Side-chain replacements in a minibinder against a Propioniciclava ATP/GTP-binding protein

The target is an ATP/GTP-binding protein from Propioniciclava.

Target sequence: MAVVGHPLWLWVPGDAAMSSRVTGYGITITLDARRTSTTFAMGDGKSVTCARMTPYSAGVKPGTASPTCGYAYSWPSLPDGTYRVTASSRWVVDWTALGFSGAIPVTMTGARDLPVGELHALNVAR

Starting binder sequence: FSKEEIRSELAYLFKTVVPEEDFRIAANFGDGGFEVEYEVDEEDKEEKFKKVEKLLKKLIKKFKKQ

A model of the two together, with the target as the first chain:
């Protein structure tokens, strides 16, 4: 559960670049993919677009905002429901094959439900 | 094969691999490190690579027939 006013860190784990090479019958195909940005739709009508993201780590001082990609809610979703947070990452795949080369845009998406409360409501629930 | 035909075949390949974006959300509320994290299954990158490689091998066979 997130808390109104407290900065959230948003990130996509894993590498922002991937590559593949496959050869057969004297033909080679290469793909080099990179993530250029991720947009988080926070479920409250607002969104955050980030080119870089920092994984949250233990030892970060409480209340510290993400240096690269963060958000703080102004309104709770509780008790009525949750915010649906949607992440959309834009990738570009550079390819080579048969003497040609080019680029293909690819979008990856995911969604999660996030309950957001106020600090007083969180203390009662404990 | 023209450049556009190759691009179209590769684009179709990515459409058949339906990638979901895995993401994380965290915060620290203070007083001993209560964090809000969503537990998420990490996507198996090896499995995705093998699926893409299998599809690329099929595509190479299609190019060979030309």

All structures here are predictions, and every change in binding is a computational model's assessment of them, not a measurement.

1. The first round makes the replacement A27G in a binder loop, where Ala27 rests against the target's Leu8. Relative to the starting design, the modelled interface improves, and the variant becomes the reference, the best design so far on which further replacements are made. Gly27 only grazes target Pro7, Leu8 and Tyr56, and binder Phe29 loses its contact with target Ala2. The contacts do not explain the gain, though glycine may let the loop adopt a more comfortable backbone conformation.

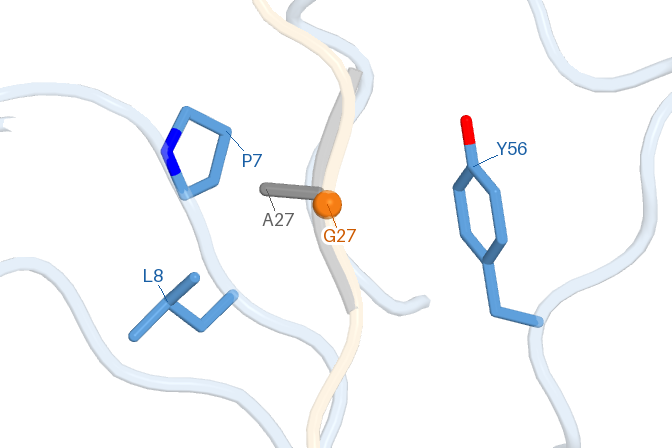
A27G beside target Pro7, Leu8 and Tyr56, with the old side chain in gray, the new residue in orange and the target's residues in blue. The close-ups each come from a single predicted structure, whose polar contacts are dashed; only those that persist from model to model count as bonds in the text.

2. E35Y alters a loop glutamate of the binder that has no consistent contact with the target. The modelled interface is essentially unchanged, so the reference keeps Glu35. The tyrosine does reach the target's Tyr56, which suggests that an extra aromatic contact at this spot is worth little by itself.

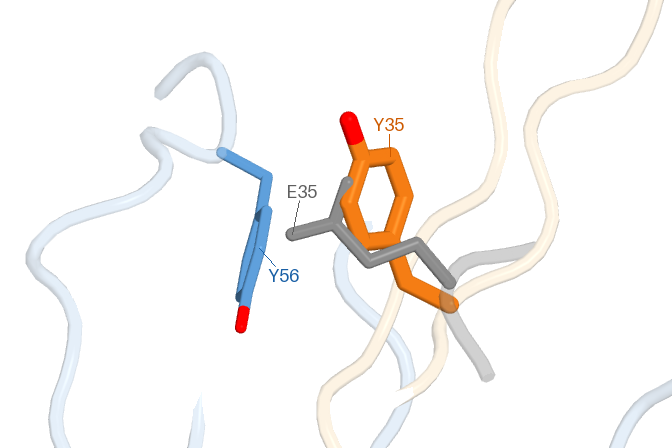
E35Y shown with the target's Tyr56.

3. In the binder's strand, A26G removes a methyl group that lies against target Trp11 and Tyr56, from a residue whose backbone hydrogen-bonds to that of target Trp9. The replacement is computed to be neutral and is not retained. Gly26 gives up both packing contacts but preserves the hydrogen bond, and the backbone of binder Phe23 gains a bond to target Arg112. Backbone pairing probably matters more here than the small side chain.

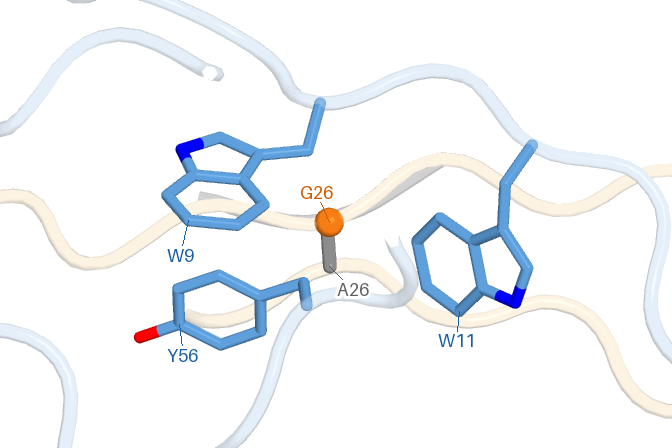
A26G among target residues Trp9, Trp11 and Tyr56.

4. K45I falls in the binder's second helix, where Lys45 donates a hydrogen bond to the backbone of target Pro13. This is computed to be favorable, and Ile45 enters the reference. The isoleucine settles against target Met18, Trp91 and Met108, a nonpolar cluster that likely suits a branched hydrocarbon better than a charged amine. Along the same helix, Glu46 now touches target Met18, Phe49 reaches target Ala33, and Glu53 hydrogen-bonds to target Ser20. The helix thus appears better seated, although binder Phe14 loses touch with target Ile104.

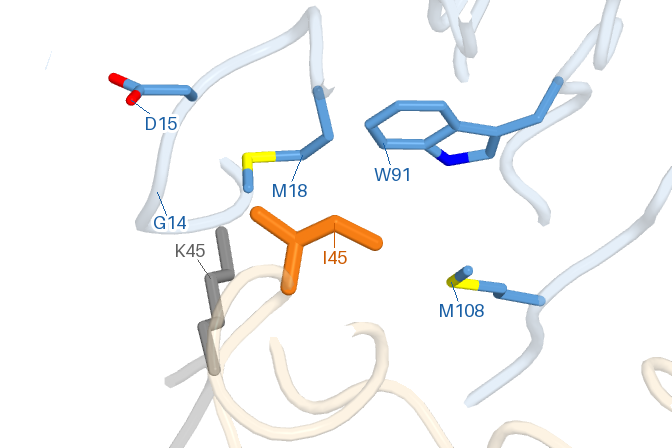
K45I, with the old binder laid onto the new pose, near target Gly14, Asp15, Met18, Trp91 and Met108.

5. This round combines R7I+R24F+I25P. Arg7, in the binder's first helix, lies against target Trp95 and Ile104. In the strand, Arg24 pairs its backbone with target Trp11 and touches both that residue and Pro13, while Ile25 contacts target Leu8, Leu10, Val85 and Leu114. The modelled interface deteriorates sharply, and the set is discarded. The variant cannot be placed reliably on the target, so its contacts are unknown. Proline is a plausible culprit, since it lacks an amide hydrogen and tends to disrupt strand pairing, but its effect cannot be separated from those of the other replacements.

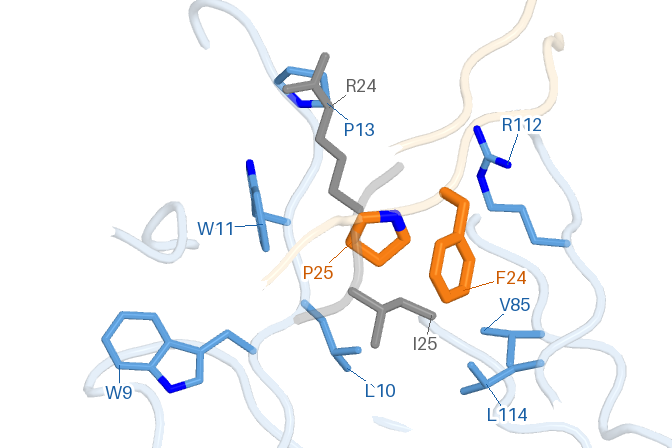
I25P+R24F, with the variant laid onto the earlier design's pose, alongside target Trp9, Leu10, Trp11, Pro13, Val85, Arg112 and Leu114.

6. I6L+D22A+F34I involves the binder's first helix and two loop positions. Ile6 meets target Trp95, Leu98 and Phe100, Asp22 forms a salt bridge with target Arg112, and Phe34 covers target Met1 and Ala2. Together the replacements are computed to be unfavorable, and none is kept. Leu6 retains the same partners, Ala22 trades the salt bridge for contact with target Pro13, and Ile34 shifts to target Leu122. Elsewhere, binder Arg7 gains a hydrogen bond to the backbone of target Ala103, and binder Phe63 parts from target Ile29. Loss of the charge pair or of the aromatic ring could account for the result.

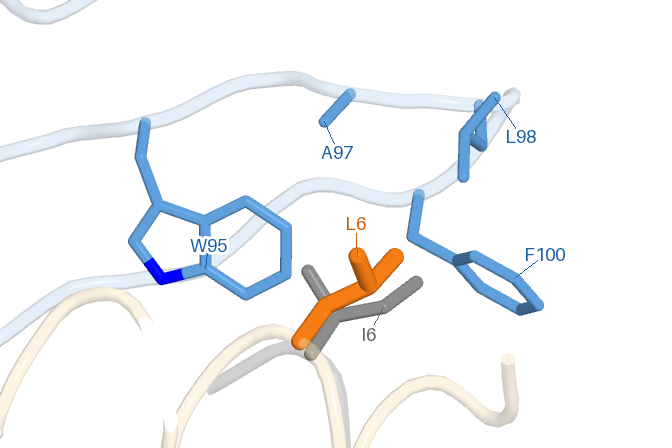
I6L with target Trp95, Ala97, Leu98 and Phe100.

7. Leu56, in the binder's second helix, sits against target Val22, Ile29 and Leu31. With L56Q the modelled interface deteriorates, so leucine stays. Gln56 has the same neighbors and adds a hydrogen bond to target Ser20, but binder Glu53 loses its own bond to that serine, and binder Lys61 leaves target Tyr25. The likely cost is a polar amide placed among aliphatic side chains with no net gain in hydrogen bonding.

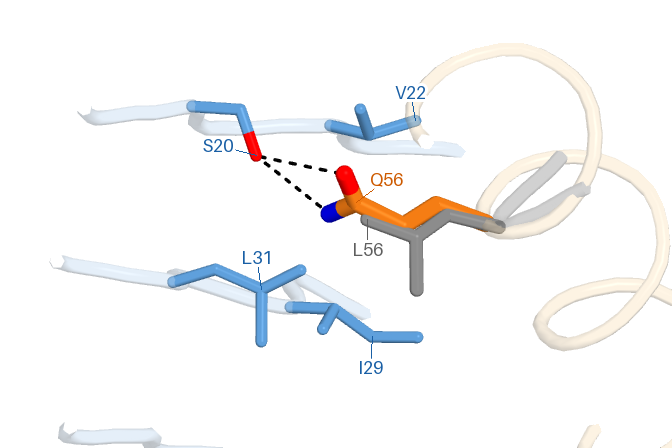
L56Q next to target Ser20, Val22, Ile29 and Leu31.

8. V52I adds one carbon to a second-helix residue that only brushes the target's Leu31. The change is computed to be favorable and is carried forward. Ile52 also makes only marginal contact with that leucine, so the contacts offer no explanation. Isoleucine's greater helix propensity, or better packing within the binder, may be responsible.

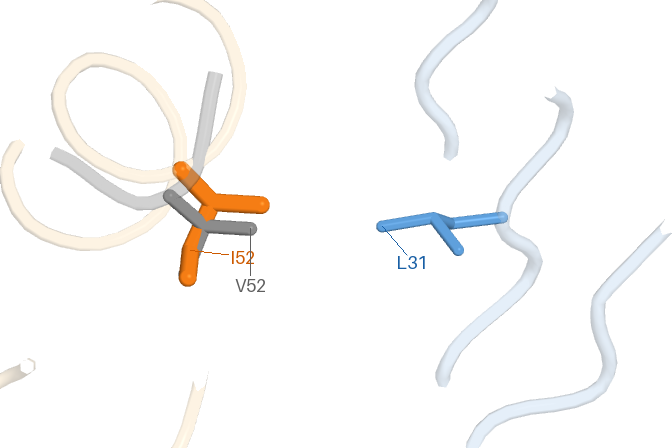
V52I and the target's Leu31.

9. F49Y puts a hydroxyl on a second-helix ring that contacts target Met18 and Ala33. The modelled interface deteriorates, and the reference retains Phe49. Tyr49 still touches target Met18, but exchanges Ala33 for Ser19, to whose backbone it hydrogen-bonds. Binder Lys57 gains contact with target Val22, whereas binder Pro19 loses its backbone bond to target Thr109, and binder Val40 and Ile45 separate from target Arg112 and Trp91, respectively. Accommodating the hydroxyl seems to disturb more than the new bond repays.

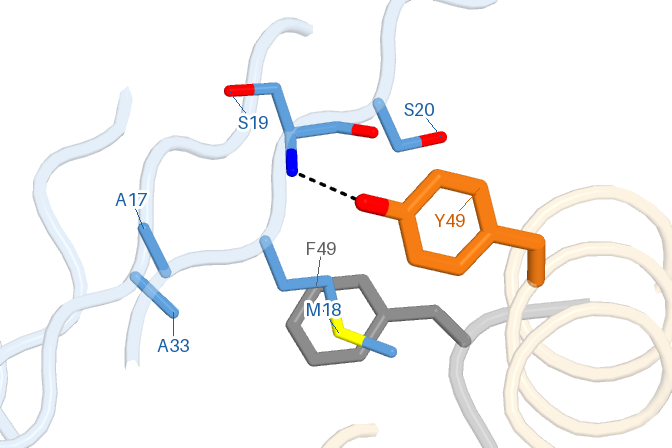
F49Y with target Ala17, Met18, Ser19, Ser20 and Ala33.

10. F1Y+K3I+F14W changes the binder's N-terminus and first helix. Phe1 skims target Leu98 and Phe100; Lys3 lies along target Trp95 and Phe100 and hydrogen-bonds to the backbone of Ser101; Phe14 contacts target Leu31, Val93 and Val106. The combination is computed to be strongly unfavorable and is dropped. Tyr1 now rests on target Leu98, and Ile3 keeps the lysine's packing without its hydrogen bond. Trp14 swaps target Leu31 for Ala33, binder Leu10 takes up the Leu31 contact, and binder Ile45 loses target Met108. The indole may be too bulky for its site, or the lysine's bond may matter, but this round isolates neither.

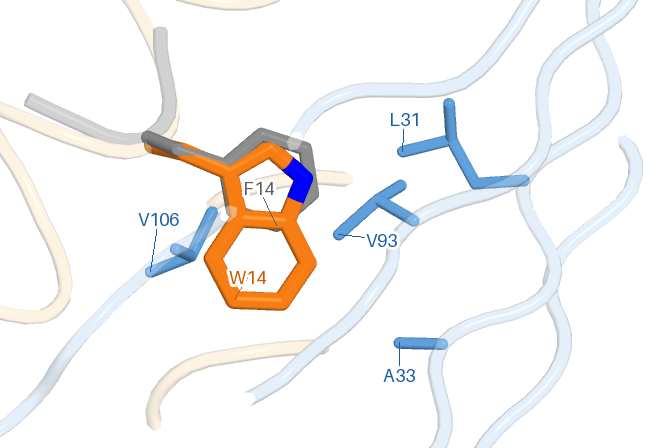
F14W among target Leu31, Ala33, Val93 and Val106.

11. The binder's loop residue Tyr38 leans on target Arg112 and Leu114 and hydrogen-bonds to the backbone of Asp113. Y38W leaves the modelled interface about as good as before, and the reference stands. Trp38 maintains the packing but not the hydrogen bond, implying that the bond contributes little or that the larger ring compensates for it.

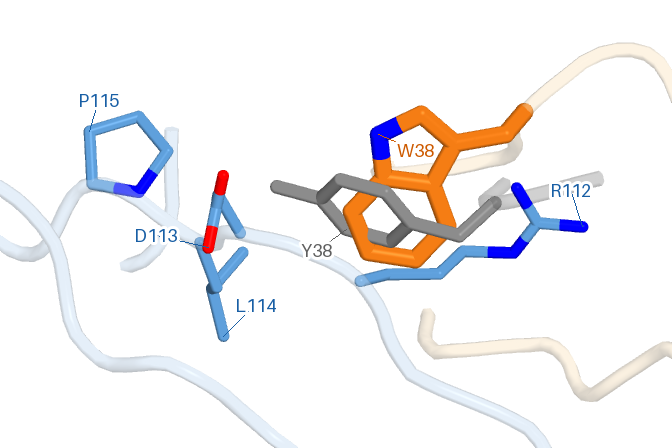
Y38W beside target Arg112, Asp113, Leu114 and Pro115.

12. Near the end of the second helix, F63W enlarges a ring that touches target Ile27, Ile29 and Leu98. The computed effect is negligible, and Phe63 remains. Trp63 keeps those partners and adds target Ala97. Binder Phe1 gains contact with target Leu98, while target Arg112 gains a bond to the backbone of binder Phe23 and loses contact with binder Val40. The site apparently has room for a larger ring without rewarding it.

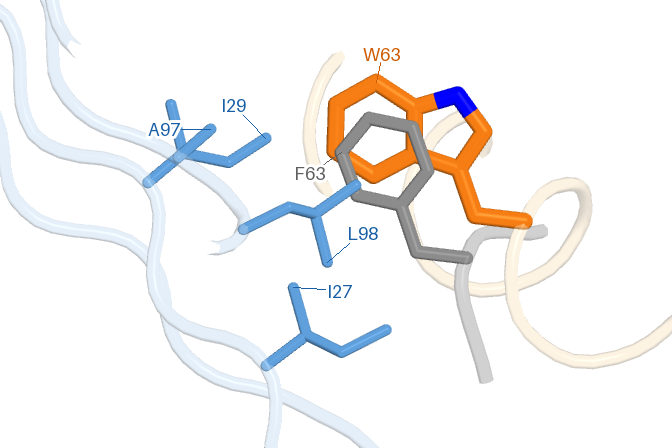
F63W with target Ile27, Ile29, Ala97 and Leu98.

13. F63Y replaces the same phenylalanine, again starting from its contacts with target Ile27, Ile29 and Leu98. The replacement is computed to be unfavorable and is set aside. Tyr63 holds on to target Ile29 and Leu98 but loses Ile27, and the bond from binder Phe23 to target Arg112 appears again. Since tryptophan is tolerated, size alone is an unlikely cause; more probably, a hydroxyl at the tip of the ring is ill suited to this aliphatic patch.

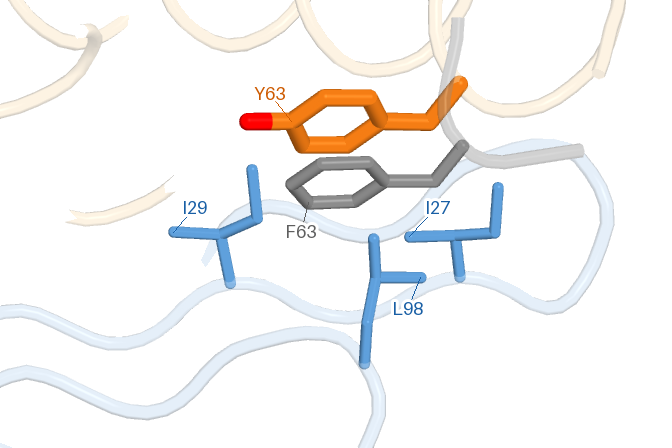
F63Y with target Ile27, Ile29 and Leu98.

14. I45P acts on the second-helix isoleucine that lies against target Met18, Trp91 and Met108. The modelled interface deteriorates severely, and Ile45 is kept. Pro45 makes no lasting contact with the target, and binder Tyr38 and Val40 lose target Leu114 and Arg112, respectively. As in round 4, covering the nonpolar cluster seems important, and proline may also distort the helix.

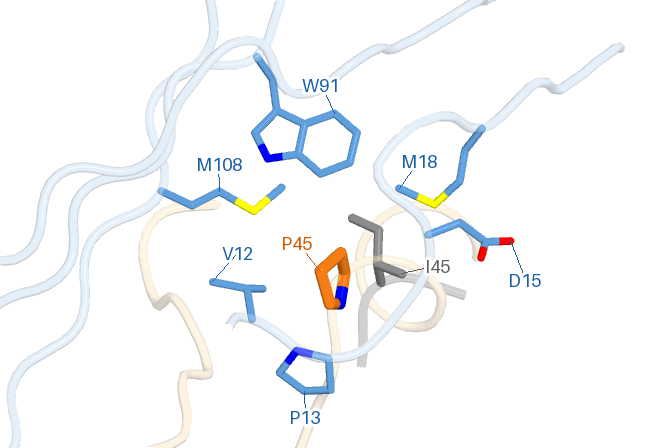
I45P near target Val12, Pro13, Asp15, Met18, Trp91 and Met108.

15. This round combines V18M+V36E+Y38T. Val18, in the binder's first helix, has no regular partner on the target. In the loop, Val36 touches target Met1, and Tyr38 contacts target Arg112 and Leu114 while bonding to the backbone of Asp113. The modelled interface improves, and all three replacements join the reference. The binder's new Met18 reaches target Val106 and Met108. Glu36 lies against target Arg112 and Leu114 and forms a salt bridge with the arginine, which Thr38 scarcely reaches. Binder Phe14, Phe23 and Phe34 gain target Ile104, Val12 and Leu8, respectively, while binder Arg7 and Val40 lose target Trp95 and Arg112. The longer nonpolar side chain and the charge pair are both plausible contributors, though neither is tested alone.

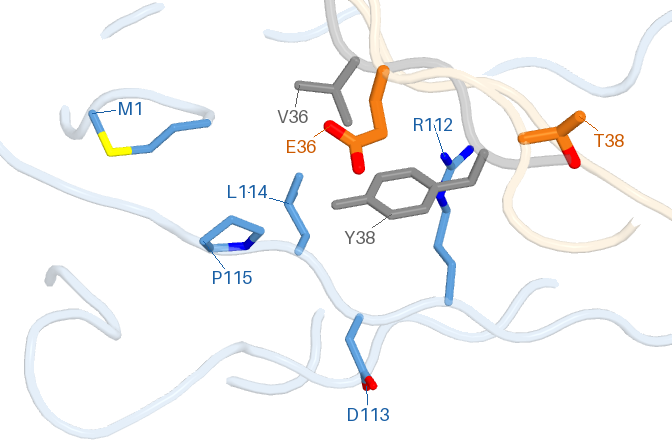
V36E+Y38T with target Met1, Arg112, Asp113, Leu114 and Pro115.

16. F1L+D22A+I52L changes binder residues that make only glancing contacts: Phe1 with target Leu98 and Phe100, Asp22 with target Val12 and Pro13, and Ile52 with target Leu31. The set is computed to be unfavorable, leaving the reference as it is. Leu1 and Ala22 remain peripheral, while Leu52 now packs against target Leu31. Binder Arg7 and Ile60 gain target Trp95 and Tyr25, but binder Glu21 loses its bond to the backbone of target Ser89, and binder Leu59 and Phe63 lose target Ile29 and Ile27. Leu52 might nudge the far end of its helix out of place. However, D22A also features in the unfavorable round 6, and the cause remains unresolved.

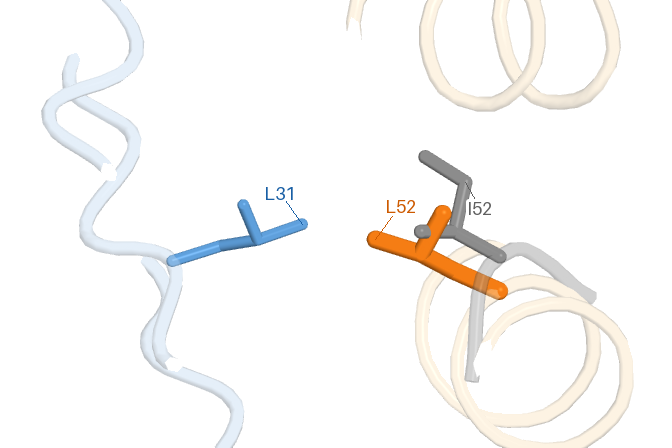
I52L and the target's Leu31.

The best design overall is that of round 15, which carries V18M+A27G+V36E+Y38T+K45I+V52I. Its interface is predicted with confidence and is computed to be far more favorable than that of the starting design.

Final binder sequence: FSKEEIRSELAYLFKTVMPEEDFRIAGNFGDGGFEEETEVDEEDIEEKFKKIEKLLKKLIKKFKKQ

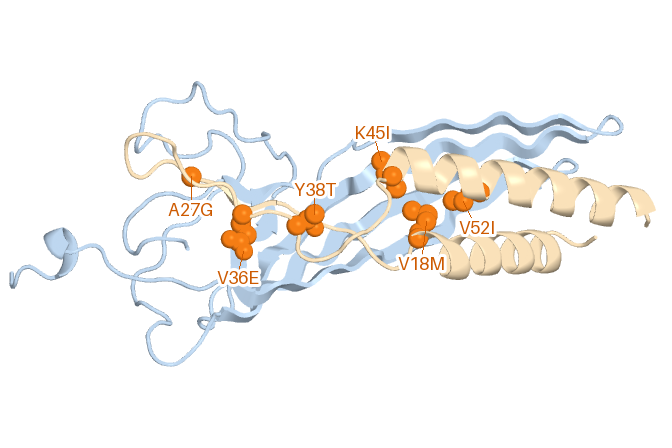
The whole final complex, with the target in pale blue, the binder in pale orange and the side chains that differ from the start as orange spheres.

Against this target, the predictions favor a binder that covers the nonpolar surfaces of its strands with well-fitted hydrophobic side chains. The clearest evidence comes from the binder's second helix. Position 45 favors isoleucine over lysine or proline against target Met18, Trp91 and Met108. Position 49 favors phenylalanine, position 56 leucine against target Val22, Ile29 and Leu31, and position 63 either phenylalanine or tryptophan. Isoleucine is preferred to valine at position 52 despite little direct contact. On the first helix, Lys3, Ile6, Leu10, Phe14 and Met18 cover a surface running from target Trp95 and Phe100 to Val106 and Met108, although that helix is probed only by combined replacements.

Between the helices, the favored design pairs the backbone of binder residues 24 and 26 with target Trp11 and Trp9, sets Phe23 and Ile25 against largely nonpolar surface, and has glycine at position 27. Its polar groups have specific partners, binder Glu21 with target Ser89 and binder Glu36 with target Arg112. With Glu36 and Met18 present in the binder, position 38 can do without an aromatic ring.

The predictions disfavor tyrosine at binder positions 49 and 63, glutamine at 56, and proline at 45. Proline at 25, tryptophan at 14 and alanine at 22 also warrant caution, though they appear only in combinations. An added contact or hydrogen bond does not by itself bring a predicted gain in binding, particularly when it places a polar group in a nonpolar patch.